# Mutating a minibinder against an Immunity protein 30 domain

A tyrosine on a short loop between helices, with glutamates close by in the sequence, is the most distinctive residue of this site. It belongs to the target, an Immunity protein 30 domain-containing protein from Thermoactinomycetaceae, and the binder is a helical miniprotein of 70 residues. All structures and binding changes here are computed, with nothing measured at the bench.

Target sequence: MSYISDLFEKLIFLHKTYEPEKEKDIQKLYDVLKEEIKKETDPDVIIEAINKDISDLMYLSISFMFKVYQRAIELNPINVRLIESFVNYVDIHSGPDWEVEVNQIRDLLRINCTEKAAQVALQIDYNKWD

Starting binder: SRALKRFLKLHAKGMKKAKAGNKELLDAVVAFLKEEAKKLSPKDQAKGDQLIDGTGKRVAYFIAEREAQQ

At the start, binder helix 1 lies against target Met58, Asn88, Asp91, Ile92 and Asp97. Binder helix 3 runs from target Asp53 past Tyr59 to the loop tyrosine, Tyr18, and on to Gln27. Each design is made from, and compared with, the best one so far, which I call the template.

## R58V

Here R58V sharply lowers predicted binding. In the template, Arg58 on binder helix 3 hydrogen bonds to the backbone of target Met58 and rests against Tyr59. With valine, no reliable complex is predicted. A short, branched side chain cannot supply that hydrogen bond and probably lacks the reach as well.

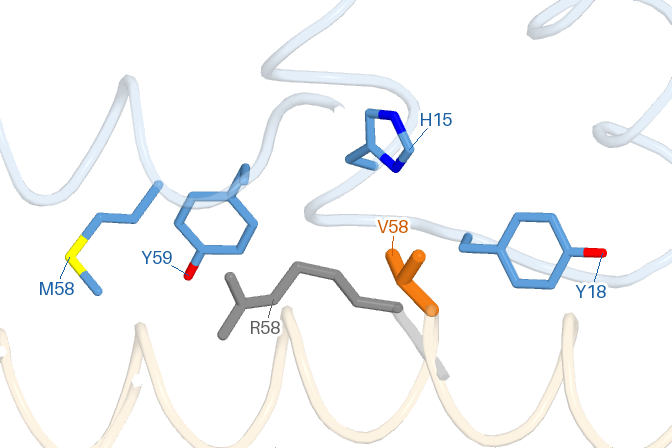
R58V laid onto the template's pose, with the old side chain in gray, the new one in orange and target His15, Tyr18, Met58 and Tyr59 in blue. These views use one predicted model apiece and draw its polar contacts as dashes; some don't hold up in repeat predictions, and the text doesn't count them.

## K57M

With K57M in place, the target is predicted to be engaged far worse than by the template. Lys57 on binder helix 3 lies against target Tyr18, while the methionine design has no trustworthy placement. Methionine is similar in length, which suggests that the charged tip matters, although this template shows no salt bridge there.

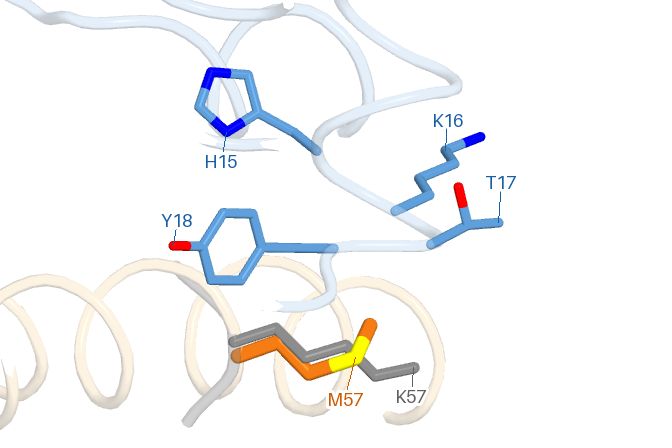
K57M overlaid on the template's pose, beside target His15, Lys16, Thr17 and Tyr18.

## Q50F

Relative to the template, Q50F makes a much poorer predicted binder. Gln50 on binder helix 3 touches target Lys16 and shares a backbone hydrogen bond with target Tyr59. The mutant's pose is too uncertain to read. A rigid, nonpolar ring may fit badly where a flexible amide sits beside a lysine.

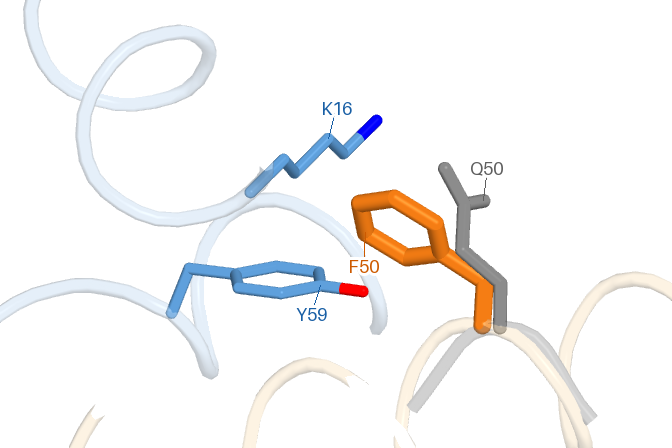
Q50F superimposed on the template's pose, with target Lys16 and Tyr59.

## L51N

In silico, L51N should greatly lower affinity for the target. Leu51 on binder helix 3 packs against target Tyr59, and with asparagine the binder does not dock convincingly. The smaller, polar side chain is probably a poor replacement for a hydrocarbon surface against that ring.

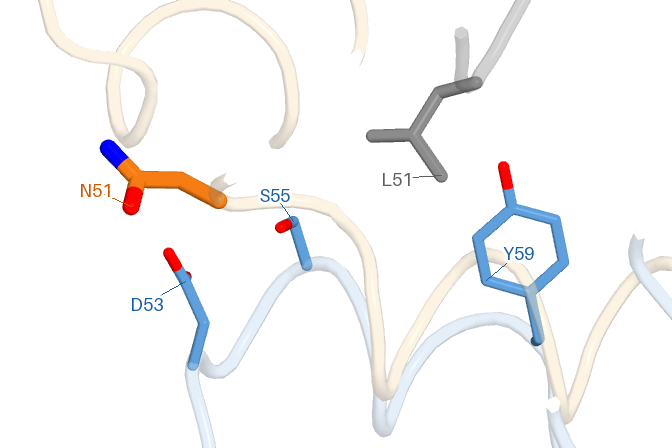
L51N laid onto the template's pose, near target Asp53, Ser55 and Tyr59.

## K57I

Carrying K57I, the binder is expected to bind the target far less readily. Binder Lys57 leans on target Tyr18, but isoleucine gives no dependable pose. Both a straight and a branched hydrophobic residue fare badly here, so nonpolar contact with the tyrosine seems insufficient.

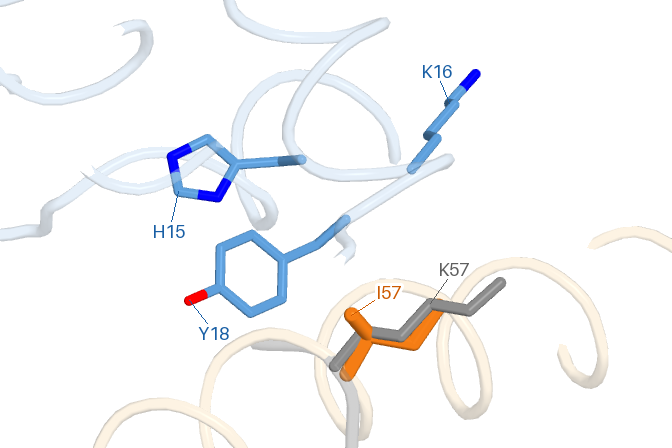
K57I overlaid on the template's pose, with target His15, Lys16 and Tyr18.

## G54F

If G54F is engineered into this binder, the target is predicted to find it a much tighter partner. Gly54 on binder helix 3 has no consistent contact, whereas phenylalanine reaches target His15, Tyr18 and Tyr59. The ring likely fills space that glycine leaves empty among these aromatic side chains.

The pose also shifts. Binder Leu51 gains packing with target Met58 and a backbone hydrogen bond with Tyr59, and binder Lys57 forms a salt bridge with target Glu19. In exchange, binder Gln50 loses its hydrogen bond to target Tyr59, and binder Arg58 lets go of target Met58 and Tyr59. This design becomes the template.

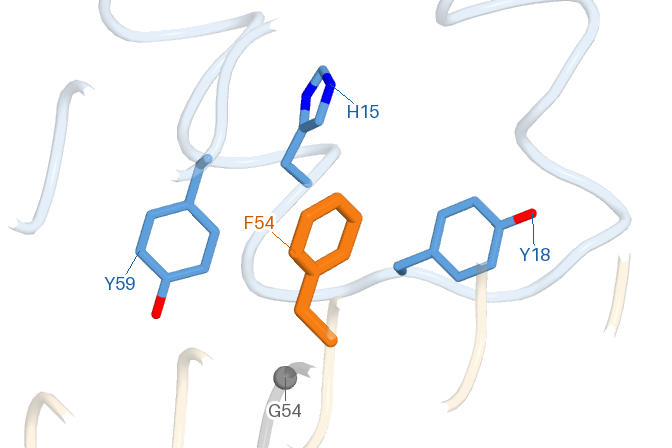
G54F with target His15, Tyr18 and Tyr59.

## L51W

Here L51W cuts predicted binding steeply. Binder Leu51 sits against target Met58 and Tyr59. Tryptophan still touches Tyr59 and adds packing and a hydrogen bond to the backbone at target Ser55, but loses Met58 and the backbone hydrogen bond with Tyr59. Binder Phe54 also trades target His15 for Lys16. The indole appears too large for the leucine's place, and its new contacts evidently do not compensate.

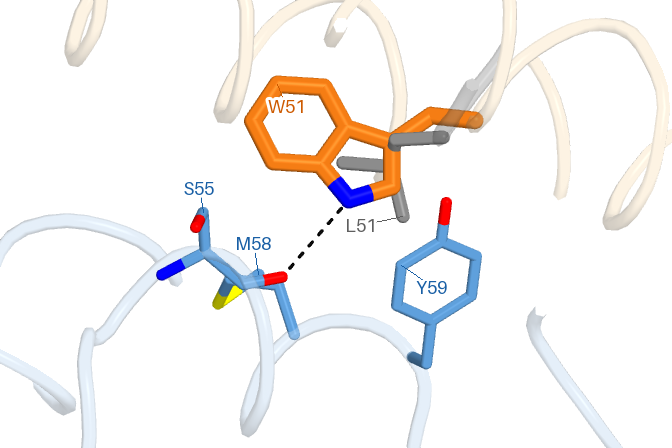
L51W with target Ser55, Met58 and Tyr59.

## L51R

With L51R in place, modelled engagement of the target is far worse than with the template. Binder Leu51 covers target Met58 and Tyr59, while arginine yields no credible complex. Taken with asparagine and tryptophan, this points to a position that needs both nonpolar character and moderate size.

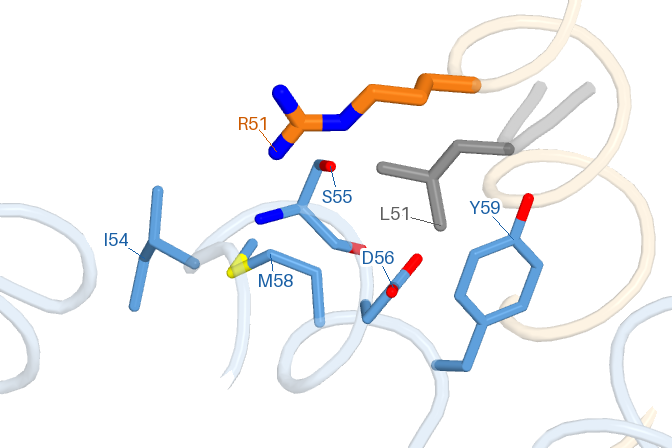
L51R laid onto the template's pose, among target Ile54, Ser55, Asp56, Met58 and Tyr59.

## A12L

Compared with the template, A12L gives a far poorer binder in the prediction. Ala12 on binder helix 1 only grazes target Met58, Ile92 and His93, and the leucine design cannot be placed with confidence. Light contact need not mean spare room: the extra bulk may hold the helix off the target.

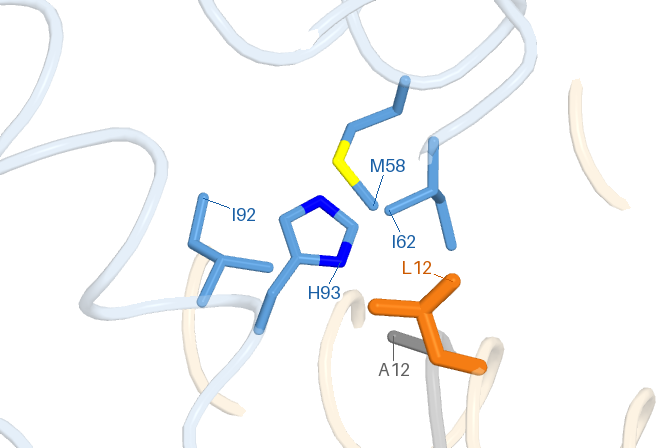
A12L with target Met58, Ile62, Ile92 and His93.

## K34R

In silico, K34R should raise affinity for the target. Position 34 is on binder helix 2, where neither lysine nor arginine makes a lasting target contact. Elsewhere, binder Gln50 regains its backbone hydrogen bond with target Tyr59, and binder Phe54 exchanges target His15 and Tyr59 for Lys16 and Thr17 while staying on Tyr18. The contacts do not explain how the mutation helps. It is carried forward, making the template G54F+K34R.

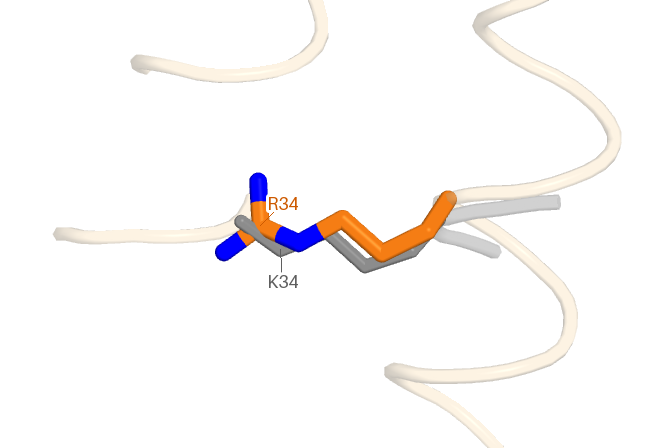
K34R, with no target residue near enough to be drawn.

## K5H

Given K5H, the binder is expected to bind about as before. Lys5 on binder helix 1 hydrogen bonds to target Asn88, forms a salt bridge with Asp91 and touches Ile92. Histidine lies against Asn88 and Ile92 and hydrogen bonds to Asp91, apparently a fair substitute. Binder Phe54 returns to target His15 and Tyr59, so that rearrangement alone seems to matter little. The template keeps lysine.

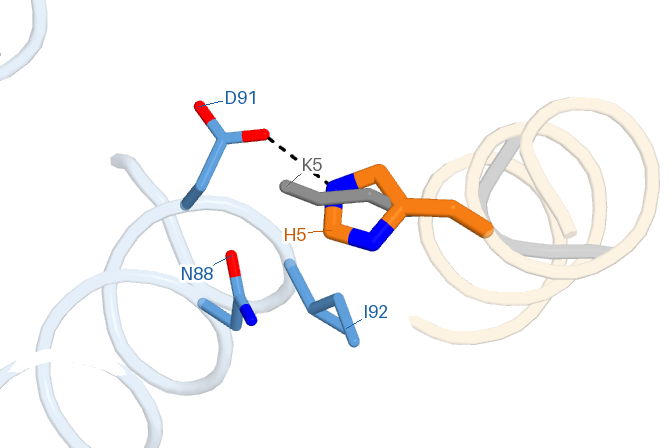
K5H with target Asn88, Asp91 and Ile92.

## K57M on the G54F+K34R template

If K57M is built into this template, the target is predicted to find it a much looser partner. Binder Lys57 now both touches target Tyr18 and pairs with Glu19. Methionine retains the tyrosine contact but loses the salt bridge, while binder Arg58 picks up target His15. With the packing preserved, charge is the likeliest missing ingredient, in line with the earlier mutations at this position.

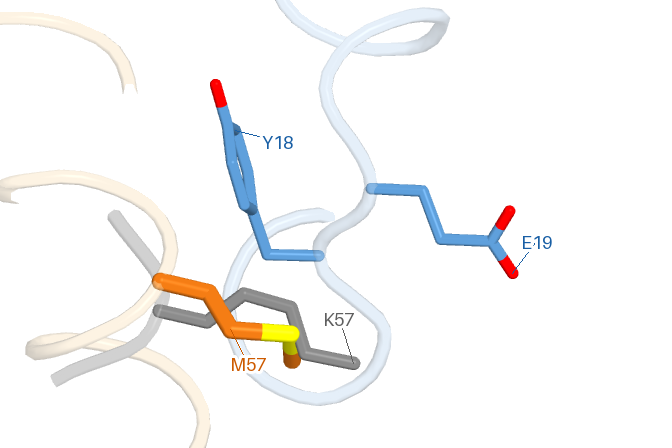
K57M with target Tyr18 and Glu19.

## K9M

Here K9M keeps predicted binding roughly steady. Lys9 on binder helix 1 forms a salt bridge with target Asp91 and lies along Ile92, and methionine keeps only the Ile92 contact. The same substitution that is so costly at binder position 57 is tolerated, perhaps because binder Lys5 also pairs with target Asp91. The template is unchanged.

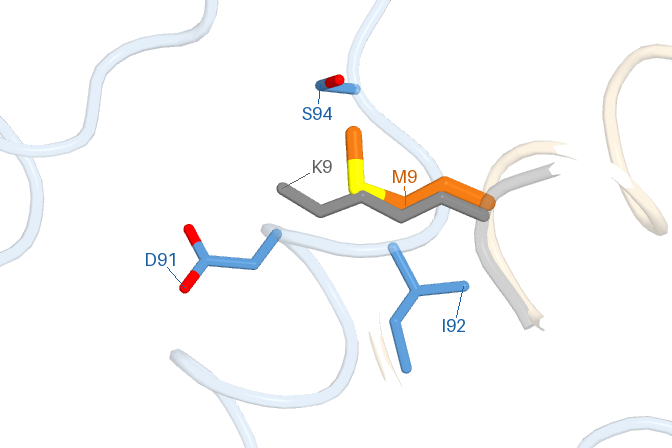
K9M with target Asp91, Ile92 and Ser94.

## F54W

With F54W in place, the target is expected to be engaged far worse than by the template. Binder Phe54 nestles against target Lys16, Thr17 and Tyr18, but tryptophan leaves the binding mode unresolved. Glycine seems too small for this space and tryptophan too large or differently shaped.

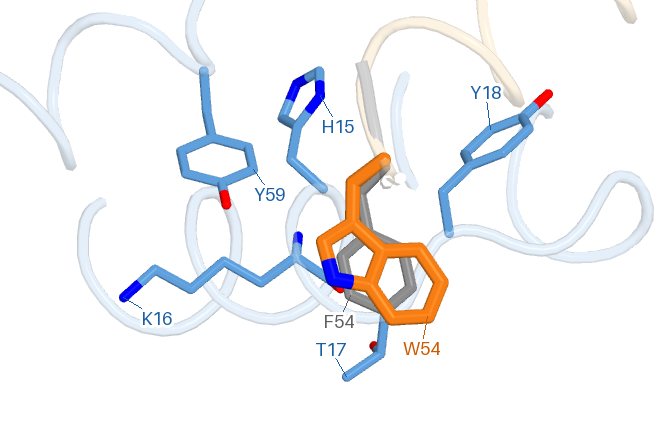
F54W with target His15, Lys16, Thr17, Tyr18 and Tyr59.

## R58K

Relative to the template, R58K makes a poorer predicted binder. Binder Arg58 now rests on target Tyr18 and forms a salt bridge with Glu23, and lysine does both too. The accompanying shifts at binder Gln50 and Phe54 match those seen with the neutral K5H, so the contacts do not account for the loss. Arginine's flat guanidinium group, absent from both lysine and valine, may suit a neighboring ring or hydrogen bond acceptor better. Arginine stays.

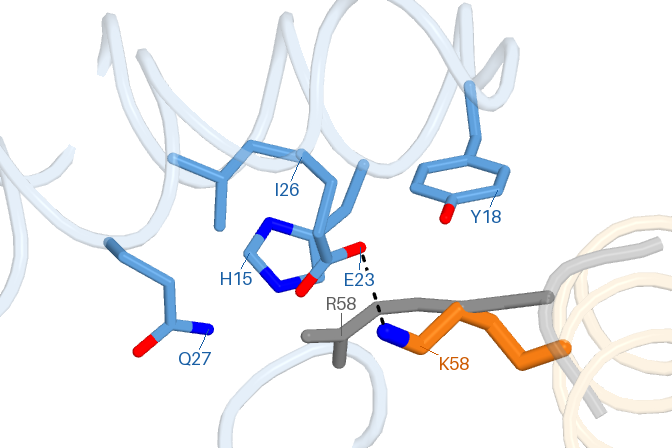
R58K with target His15, Tyr18, Glu23, Ile26 and Gln27.

## K47Q

In silico, K47Q should leave affinity about the same. Lys47 on binder helix 3 forms a salt bridge with target Asp53, whereas glutamine merely brushes Asp53, Ser55 and Tyr59. This ion pair may be exposed enough that water competes away most of its benefit. The mutation is not carried forward.

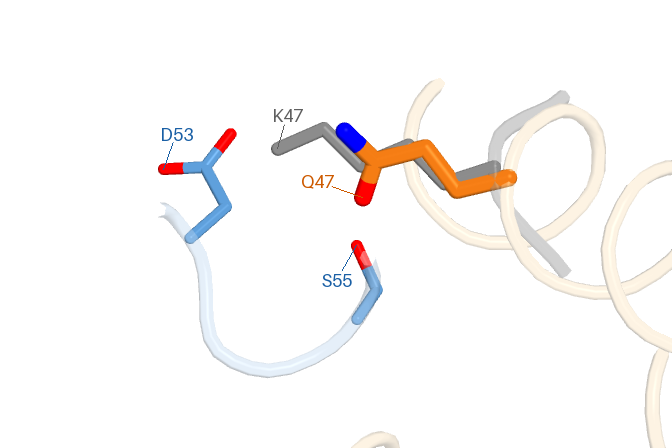
K47Q with target Asp53 and Ser55.

## The resulting design: G54F+K34R

The best design overall is G54F+K34R, which has a confidently modelled interface and is predicted to bind far better than the start.

Final binder: SRALKRFLKLHAKGMKKAKAGNKELLDAVVAFLREEAKKLSPKDQAKGDQLIDFTGKRVAYFIAEREAQQ

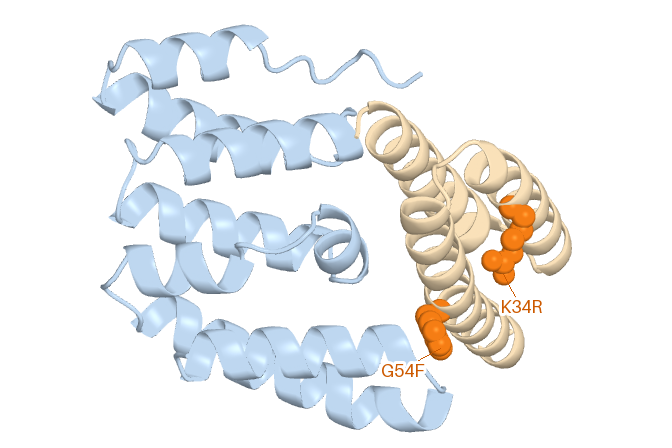
The whole final complex, with the target in pale blue, the binder in pale orange and the G54F+K34R side chains as orange spheres.

## What this target wants from a binder

The predictions favor an interface carried by binder helix 3, with closely sized hydrophobic residues next to positive charges. Position 54 does best with phenylalanine against the target's Tyr18 loop, and position 51 with leucine against target Met58 and Tyr59. Binder Lys57 and Arg58 both lie on target Tyr18 while pairing with Glu19 and Glu23, respectively. Glutamine is preferred to phenylalanine at binder position 50, at least in the starting pose, and arginine is favored at position 34 for no visible reason.

On binder helix 1, Leu8 covers target Ile54, Met58 and Ile92, though no mutation tests it, and position 12 does better with alanine than leucine. The salt bridges from binder positions 5, 9 and 47 each look dispensable when changed singly.

The predictions argue against tryptophan at binder position 51 or 54, polar or charged residues at 51, hydrophobic replacements at 57, shorter side chains at 58 and added bulk at 12.